Engineer: The target is a GCN5-related N-acetyltransferase from Bacillus methanolicus: MDLVPTLWKKDEFSISTEKSYLDMDVIFNFLNKESYWANGIPIEIVMESIKNTPLCFGIYKGDPTNGPAQLVGFGRVISDLSTFAYLADVFVLKPFRGLGLSKWLMSVYFSIGV

The starting antibody Fv, numbered sequentially along each chain, is: VH: QVQLVQSGAEVKKPGSSVKVSCKASGGSLSRYRISWVRQAPGQGLEWMGWILQMLDTTNYAQKFQGRVIITADESSNTAYMELNSLKSEDTAVYYCAKHPSTSESYDSKDPLSYLDIWGQGTMVTVSS VL: DIVLTQTPLSLPVSLGDQASISCRSSQSLLRSDGTNLLHWYLQKPGQSPKLLIYKASNRFSGVPDRFSGSGSGTDFTLKISRVEAEDLGVYFCSQNAQPHRYTFGAGTKLELK

Co-folded model of the target and the binder:
Amino acid sequence: MDLVPTLWKKDEFSISTEKSYLDMDVIFNFLNKESYWANGIPIEIVMESIKNTPLCFGIYKGDPTNGPAQLVGFGRVISDLSTFAYLADVFVLKPFRGLGLSKWLMSVYFSIGV
Amino acid sequence: QVQLVQSGAEVKKPGSSVKVSCKASGGSLSRYRISWVRQAPGQGLEWMGWILQMLDTTNYAQKFQGRVIITADESSNTAYMELNSLKSEDTAVYYCAKHPSTSESYDSKDPLSYLDIWGQGTMVTVSS
Amino acid sequence: DIVLTQTPLSLPVSLGDQASISCRSSQSLLRSDGTNLLHWYLQKPGQSPKLLIYKASNRFSGVPDRFSGSGSGTDFTLKISRVEAEDLGVYFCSQNAQPHRYTFGAGTKLELK
């Protein structure tokens, strides 16, 4: 399980591709209530979209592998894993904006070569 | 109200396997994270792992990694825990328990937090 | 893994007594949003555990107000203001500070003197 890195750290924040760490209430509440593109989306659709997405990023305050961690941002890669990749549903929760977290997510996304 | 009903007690030989079922009623199991927790006689509680069927994700405690398989069947609304290569120290009551539901509204409680509904337990005895 | 240490392991009481049970964590359970990821369960004889207190201080539905939880970070306390017979059993604290890992204290047995 620990043979391939799935965790990036920067200051007090982490990015992870491990779906089991995701806080679905945070993701659902943001997409359903705050997003302009997914306002009103049912929870079942959010969960199905994540289930069927090959690569999802959680942004955390803290280290989700070692202690309390709060999901503060998200993004998912819609891809056929060969000719197309699109980073969708990108967000950072309002209290954590202005810290470069979205830019960091983008750099991690490009670094893995999807 | 969600209820969890487990399969009956089992007596097993060392080296064999056991598969305990946990049937949910009053709600769809696929939307809940379901944990398995065991309790050896006279001992405390030990978390084994969980499944969230809707995301097709599982997580296992390191101690059981490689011996435990947790699955779920949406059509029967039932979760399963299979423990392989049984030893006498695996004698315990095995519980399934659910975490708070991912809400139909955004006001849900933290679904990664606590275990709010527990099954009645399944005694598994491993003796030579 | 985060270790939870409960004291005492056995707490003999008379009905009507106050009772106090401690749970100490090897690491802070305080998340950056101010939430303490510590929970309390009661297991009565012959029964499954049942949730009493979640997130350190919140009583679960149907739990009498004689139960209260307090504490933060590494030190937590469960108090029973006036013990009743139905309160006898084993109390466990638990934590989920790591999002996918759960551990429990060894338990505190509340029993009659």

Analyst: Every structure and outcome here comes from prediction, with nothing measured in an assay.

Engineer: Does the candidate with VH L52->I, L55->Y and S108->T show enhanced affinity over the starting design?

Analyst: No, predicted affinity is greatly diminished. In the starting design, both CDR-H2 leucines rest on target M47, and VH L55 also meets target M24 and I50, while VH S108 only grazes target D25. The candidate has no reliable pose. Tyrosine may crowd that hydrophobic patch, but the swaps can't be separated.

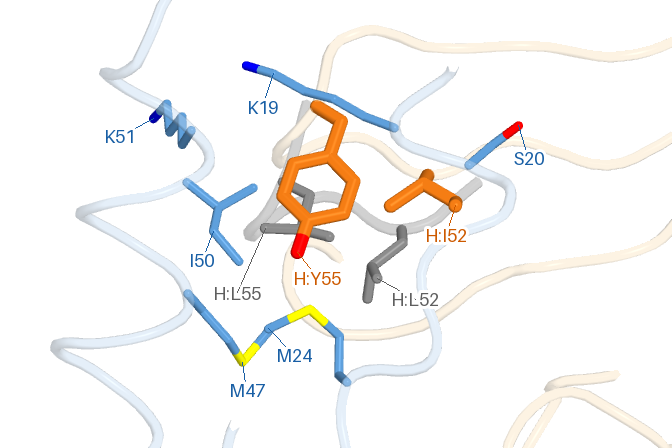
VH L55->Y and L52->I near target M24, M47 and I50, with old side chains gray, new ones orange and target residues blue. The close-ups each come from a single predicted structure, whose polar contacts are dashed; a bond that most other predictions lack is treated as absent in the text.

Engineer: Should I expect VH E104->N with VL S32->N to boost binding?

Analyst: No, expect a decline. VH N104 gains only a glancing touch on target D25. In CDR-L1, VL N32 keeps serine's contact with target K61 and hydrogen bond to target Q70. It also packs against Q70, while VL D33 stops doing so, perhaps displaced by its larger neighbor.

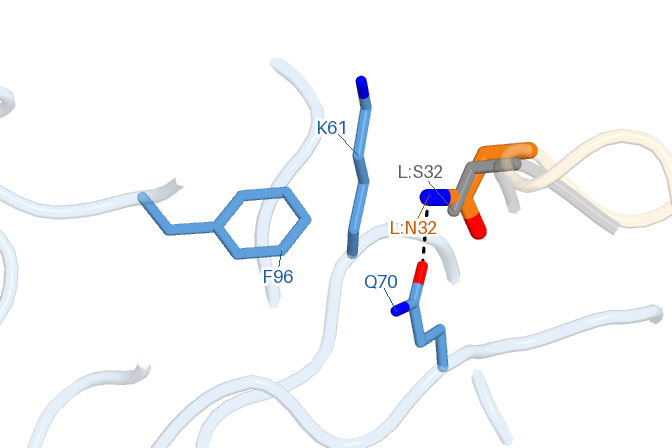
VL S32->N with target K61, Q70 and F96.

Engineer: Tell me plainly whether VL D33->H helps or harms binding.

Analyst: It harms predicted binding badly. The aspartate lies against target Q70, and with histidine the complex has no trustworthy pose. This lone swap suggests that the spot needs the smaller size, the negative charge or both.

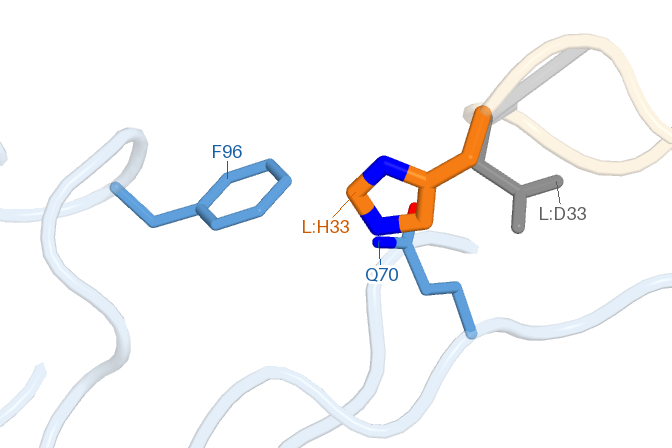
VL D33->H, laid onto the earlier design's pose, with target Q70 and F96.

Engineer: Would VH S108->R with VL S32->T bind weaker than the incumbent, or stronger?

Analyst: Much weaker, the model predicts, so the starting design remains the incumbent. VL S32 normally touches target K61 and Q70, and VH S108 hardly engages. Threonine's branch or arginine's bulk and charge could interfere, but without a dependable pose I can't tell.

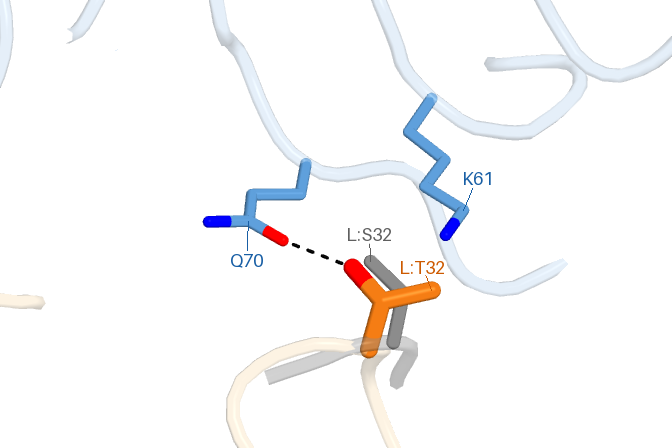
VL S32->T with target K61 and Q70.

Engineer: Does combining VH L55->V, VH S108->Y and VL P99->A enhance affinity?

Analyst: Yes, predicted affinity is enhanced, and all three carry forward. VH V55 holds target M24, M47 and I50 with a smaller side chain, and VH Y108 reaches target N29. In CDR-L3, VL A99 packs against target Y21 and forms a backbone hydrogen bond with target P64, plausibly using the amide hydrogen that proline lacks. VH T57 also gains target K19, and VH T102 gains target F28 and a hydrogen bond to D25. The credit belongs to the set.

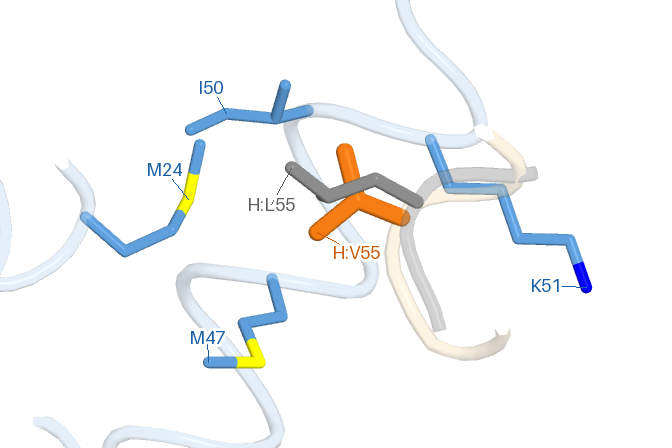
VH L55->V with target M24, M47, I50 and K51.

Engineer: Should I expect a boost from VH Y108->D, VL R31->N and VL H100->G?

Analyst: No, expect a steep decline. In the incumbent, VH Y108 meets target N29, and VL R31 lies along target P68, A69 and Q70. VL H100 packs against target Y21 and hydrogen-bonds to its backbone and to target D23. All three side chains shrink, and no credible pose emerges, probably because too much contact goes at once.

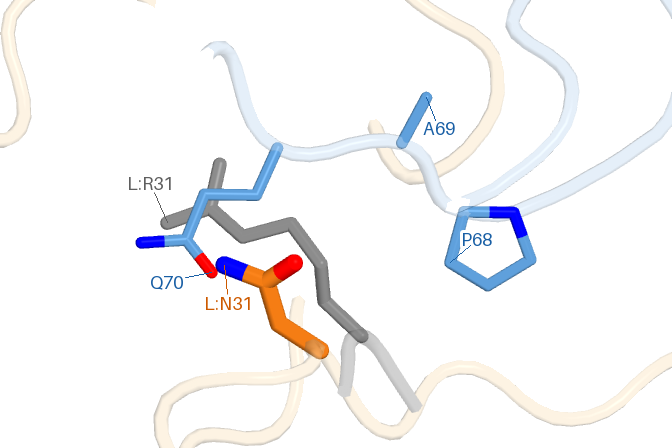
VL R31->N with target P68, A69 and Q70.

Engineer: Does VH Y108->Q with VL S32->L help or harm?

Analyst: It harms, in the prediction. Glutamine loses tyrosine's hold on target N29, while leucine touches target K61 as serine does. VH T57 gains target S20, yet the candidate still trails. The lost aromatic contact is a possible cause, though leucine may contribute.

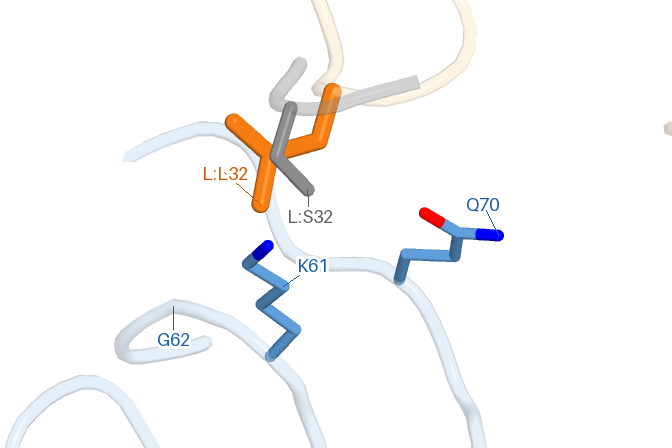
VL S32->L with target K61, G62 and Q70.

Engineer: Would VH T102->H with VL R31->V bind weaker or stronger?

Analyst: Far weaker, by prediction. VH T102, in CDR-H3, nestles among target D25, F28 and I43, where a ring may not fit. Valine at VL 31 lacks arginine's reach along target P68 to Q70. The pose is too uncertain to blame either one.

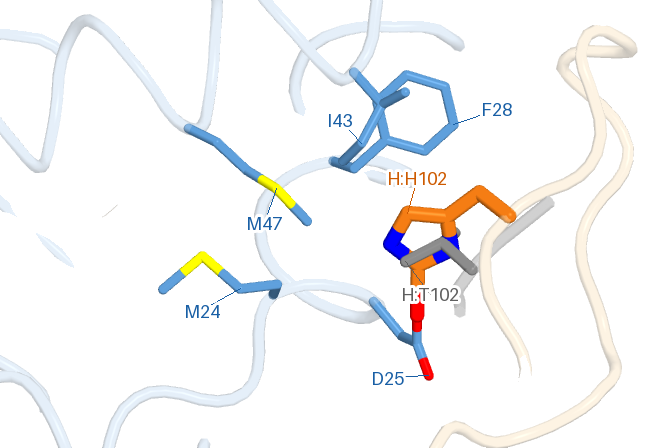
VH T102->H with target D25, F28 and I43.

Engineer: Is affinity enhanced by VH V55->L, VL L30->V and VL A99->P?

Analyst: No, it is predicted to fall sharply, with no convincing pose. Leucine returns to the position facing target M24, M47 and I50, and proline cannot donate the backbone bond to target P64. VL L30 only brushes target P68, but it may support its loop, so the two reversions need not explain everything.

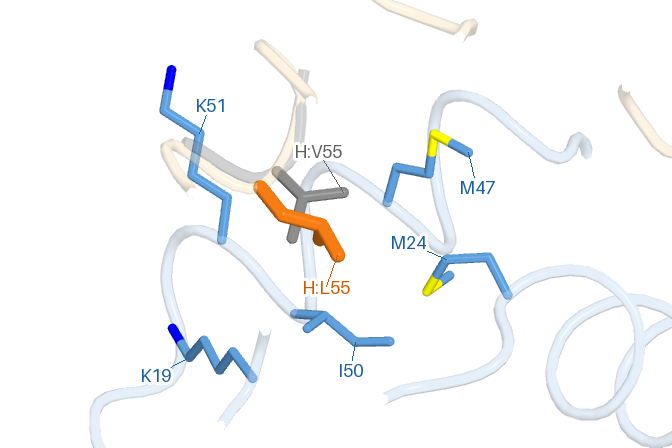
VH V55->L with target M24, M47 and I50.

Engineer: Should I expect VH T102->V alone to boost binding?

Analyst: Yes, a boost is predicted, and this becomes the incumbent. Valine keeps the packing on target D25 and F28, though it gives up the hydrogen bond to D25 and, in this model, the touch on I43. It has threonine's shape with a methyl replacing the hydroxyl, so I infer that a compact nonpolar group beside F28 is worth more than that bond.

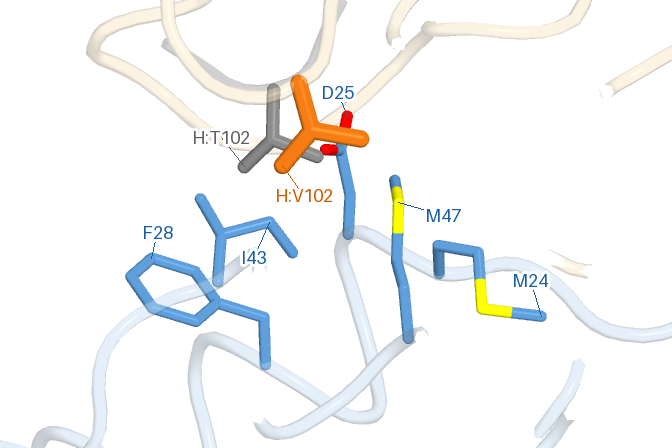
VH T102->V with target D25, F28 and I43.

Engineer: Plainly, does VH R33->Y with VH S103->Y help or harm?

Analyst: It helps predicted binding, and both swaps stay. VH S103 has no lasting contact, whereas tyrosine covers target F28 and I43, hydrophobic partners suited to a ring. VH 33, in CDR-H1, remains marginal, shifting from target S20 and L22 to L22 and M24. VH N59 gains target S20, while VH D110 comes unfavorably near target D25, another acid. VH Y103 looks like the main contributor, but it isn't tested alone.

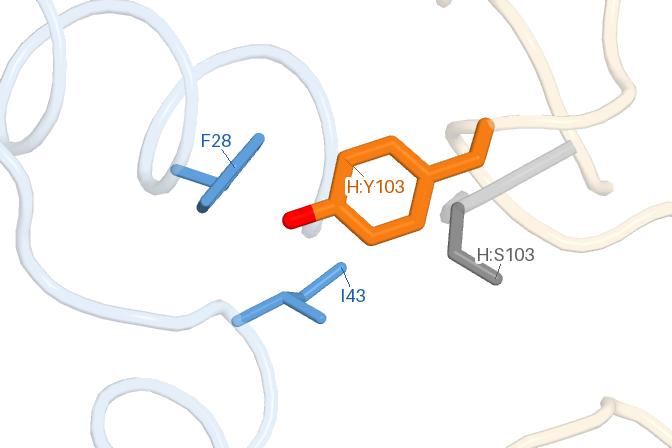
VH S103->Y with target F28 and I43.

Engineer: Would VH V55->P bind weaker than the incumbent, or stronger?

Analyst: Weaker, the model suggests. Proline keeps target M24, M47 and I50 and adds K51. VH M54 shifts from target E44 to K51, and VH Y103 picks up E44. Those contacts don't explain the drop; proline's constrained backbone may distort CDR-H2.

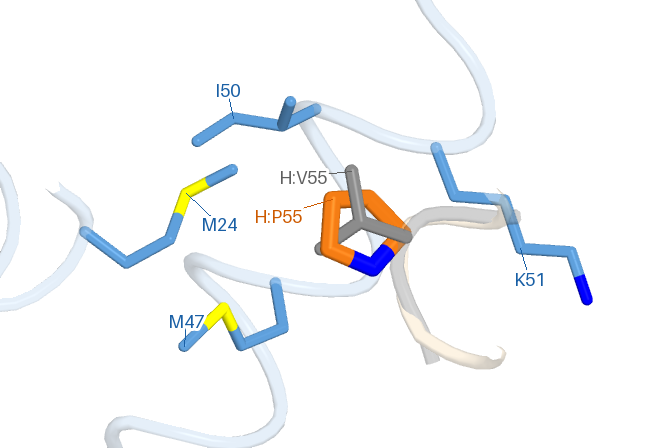
VH V55->P with target M24, M47, I50 and K51.

Engineer: Does VH M54->L with VH Y106->P show enhanced affinity?

Analyst: No, predicted affinity is comparable, so the incumbent stays. Leucine keeps methionine's contacts with target E44 and M47 and adds E48, while neither residue at VH 106 holds the target. VH Y103 gains a hydrogen bond to the backbone of target I43, and VL Q27 loses one to that of target N66. These changes may offset each other.

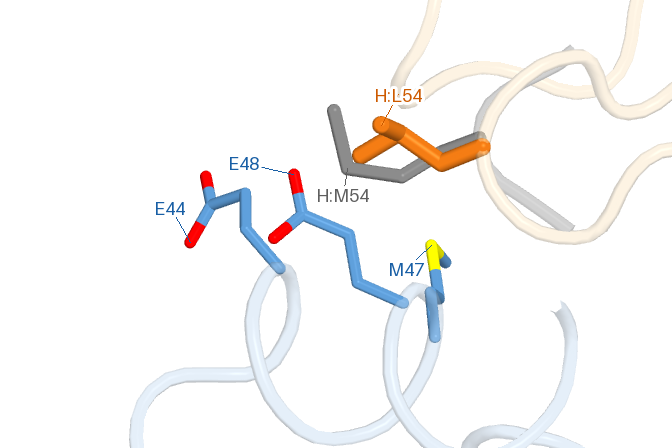
VH M54->L with target E44, M47 and E48.

Engineer: Should I expect a boost from VH M54->L and Y106->P together with VH S113->Y?

Analyst: No, expect a decline. VH L54 again meets target E44, M47 and E48, and VH P106 stays clear. Since that pair is about neutral, VH S113->Y is the likely cause. Neither serine nor tyrosine there steadily touches the target, so the effect may be indirect, through the shape of CDR-H3.

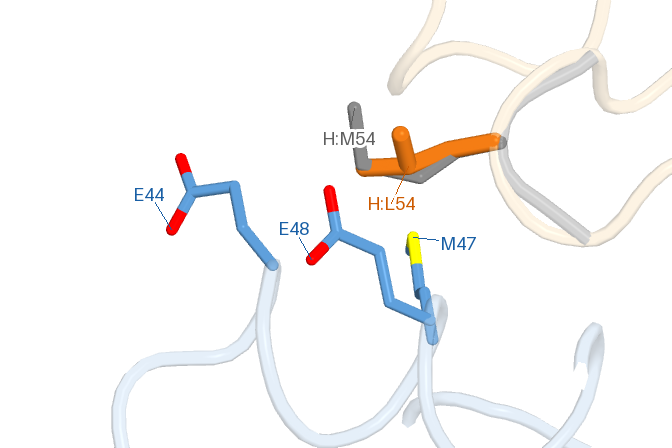
VH M54->L with target E44, M47 and E48.

Engineer: Does VL A99->M help or harm?

Analyst: It does heavy harm to predicted binding. Methionine packs against target Y21, P64 and A69, but the backbone bond to P64 disappears, as does VL Q27's bond to target N66. The longer side chain probably props the light chain away from this target loop.

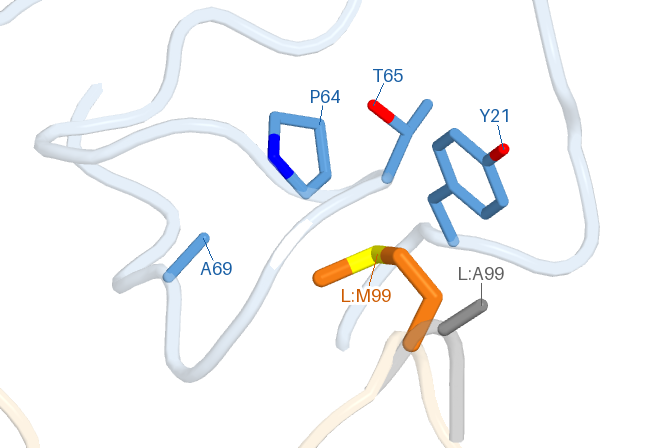
VL A99->M with target Y21, P64 and A69.

Engineer: Would VH P111->L, VL Q27->S and VL H100->Y bind weaker or stronger?

Analyst: Much weaker, in the model. VH L111 adds target M24 to proline's contact with D25, and VH D110's repulsion from D25 eases. But VL S27 no longer reaches the backbone of target N66, and VL Y100 rests on target Y21 without histidine's hydrogen bonds to Y21 and D23. Those losses plausibly outweigh the gains.

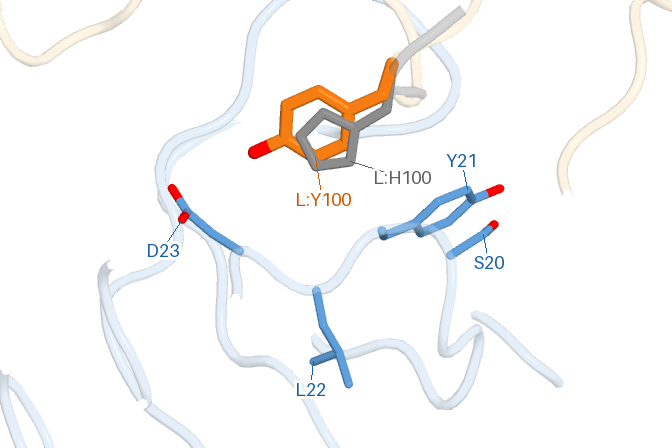
VL H100->Y with target Y21 and D23.

Engineer: Which design comes out best overall?

Analyst: The one carrying VH R33->Y, L55->V, T102->V, S103->Y and S108->Y, plus VL P99->A. It has a confidently modelled interface and is predicted to bind far better than the start: VH: QVQLVQSGAEVKKPGSSVKVSCKASGGSLSRYYISWVRQAPGQGLEWMGWILQMVDTTNYAQKFQGRVIITADESSNTAYMELNSLKSEDTAVYYCAKHPSVYESYDYKDPLSYLDIWGQGTMVTVSS VL: DIVLTQTPLSLPVSLGDQASISCRSSQSLLRSDGTNLLHWYLQKPGQSPKLLIYKASNRFSGVPDRFSGSGSGTDFTLKISRVEAEDLGVYFCSQNAQAHRYTFGAGTKLELK

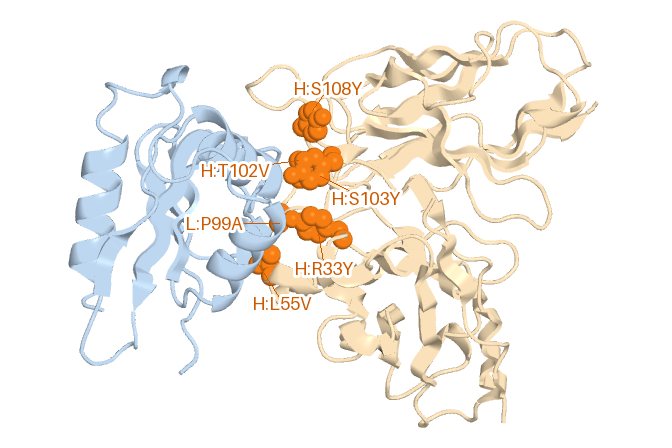
The whole final complex, with the target pale blue, the binder pale orange and side chains that differ from the start as orange spheres.

Engineer: What does this target want from a binder?

Analyst: The predictions favor nonpolar cover on its helices. VH L52, M54 and a compact V55 gather around target M47, with V55 also meeting M24 and I50. A small nonpolar VH V102 and an aromatic VH Y103 cover target F28 and I43. Around them, VH R31 forms a salt bridge with target E44, and VH Y108 meets target N29, through a backbone hydrogen bond in the final model.

On the light chain, they favor a close fit with hydrogen bonds preserved: a small VL A99 bonding to the backbone of target P64, VL H100 at target Y21 and D23, and VL Q27 at target N66. VL R31, S32 and D33 are best kept near target Q70, though only D33 is tested alone.

They disfavor proline at VH 55, methionine at VL 99, histidine at VL 33 and probably tyrosine at VH 113. Extra packing that costs hydrogen bonds to the target's backbone also fares poorly.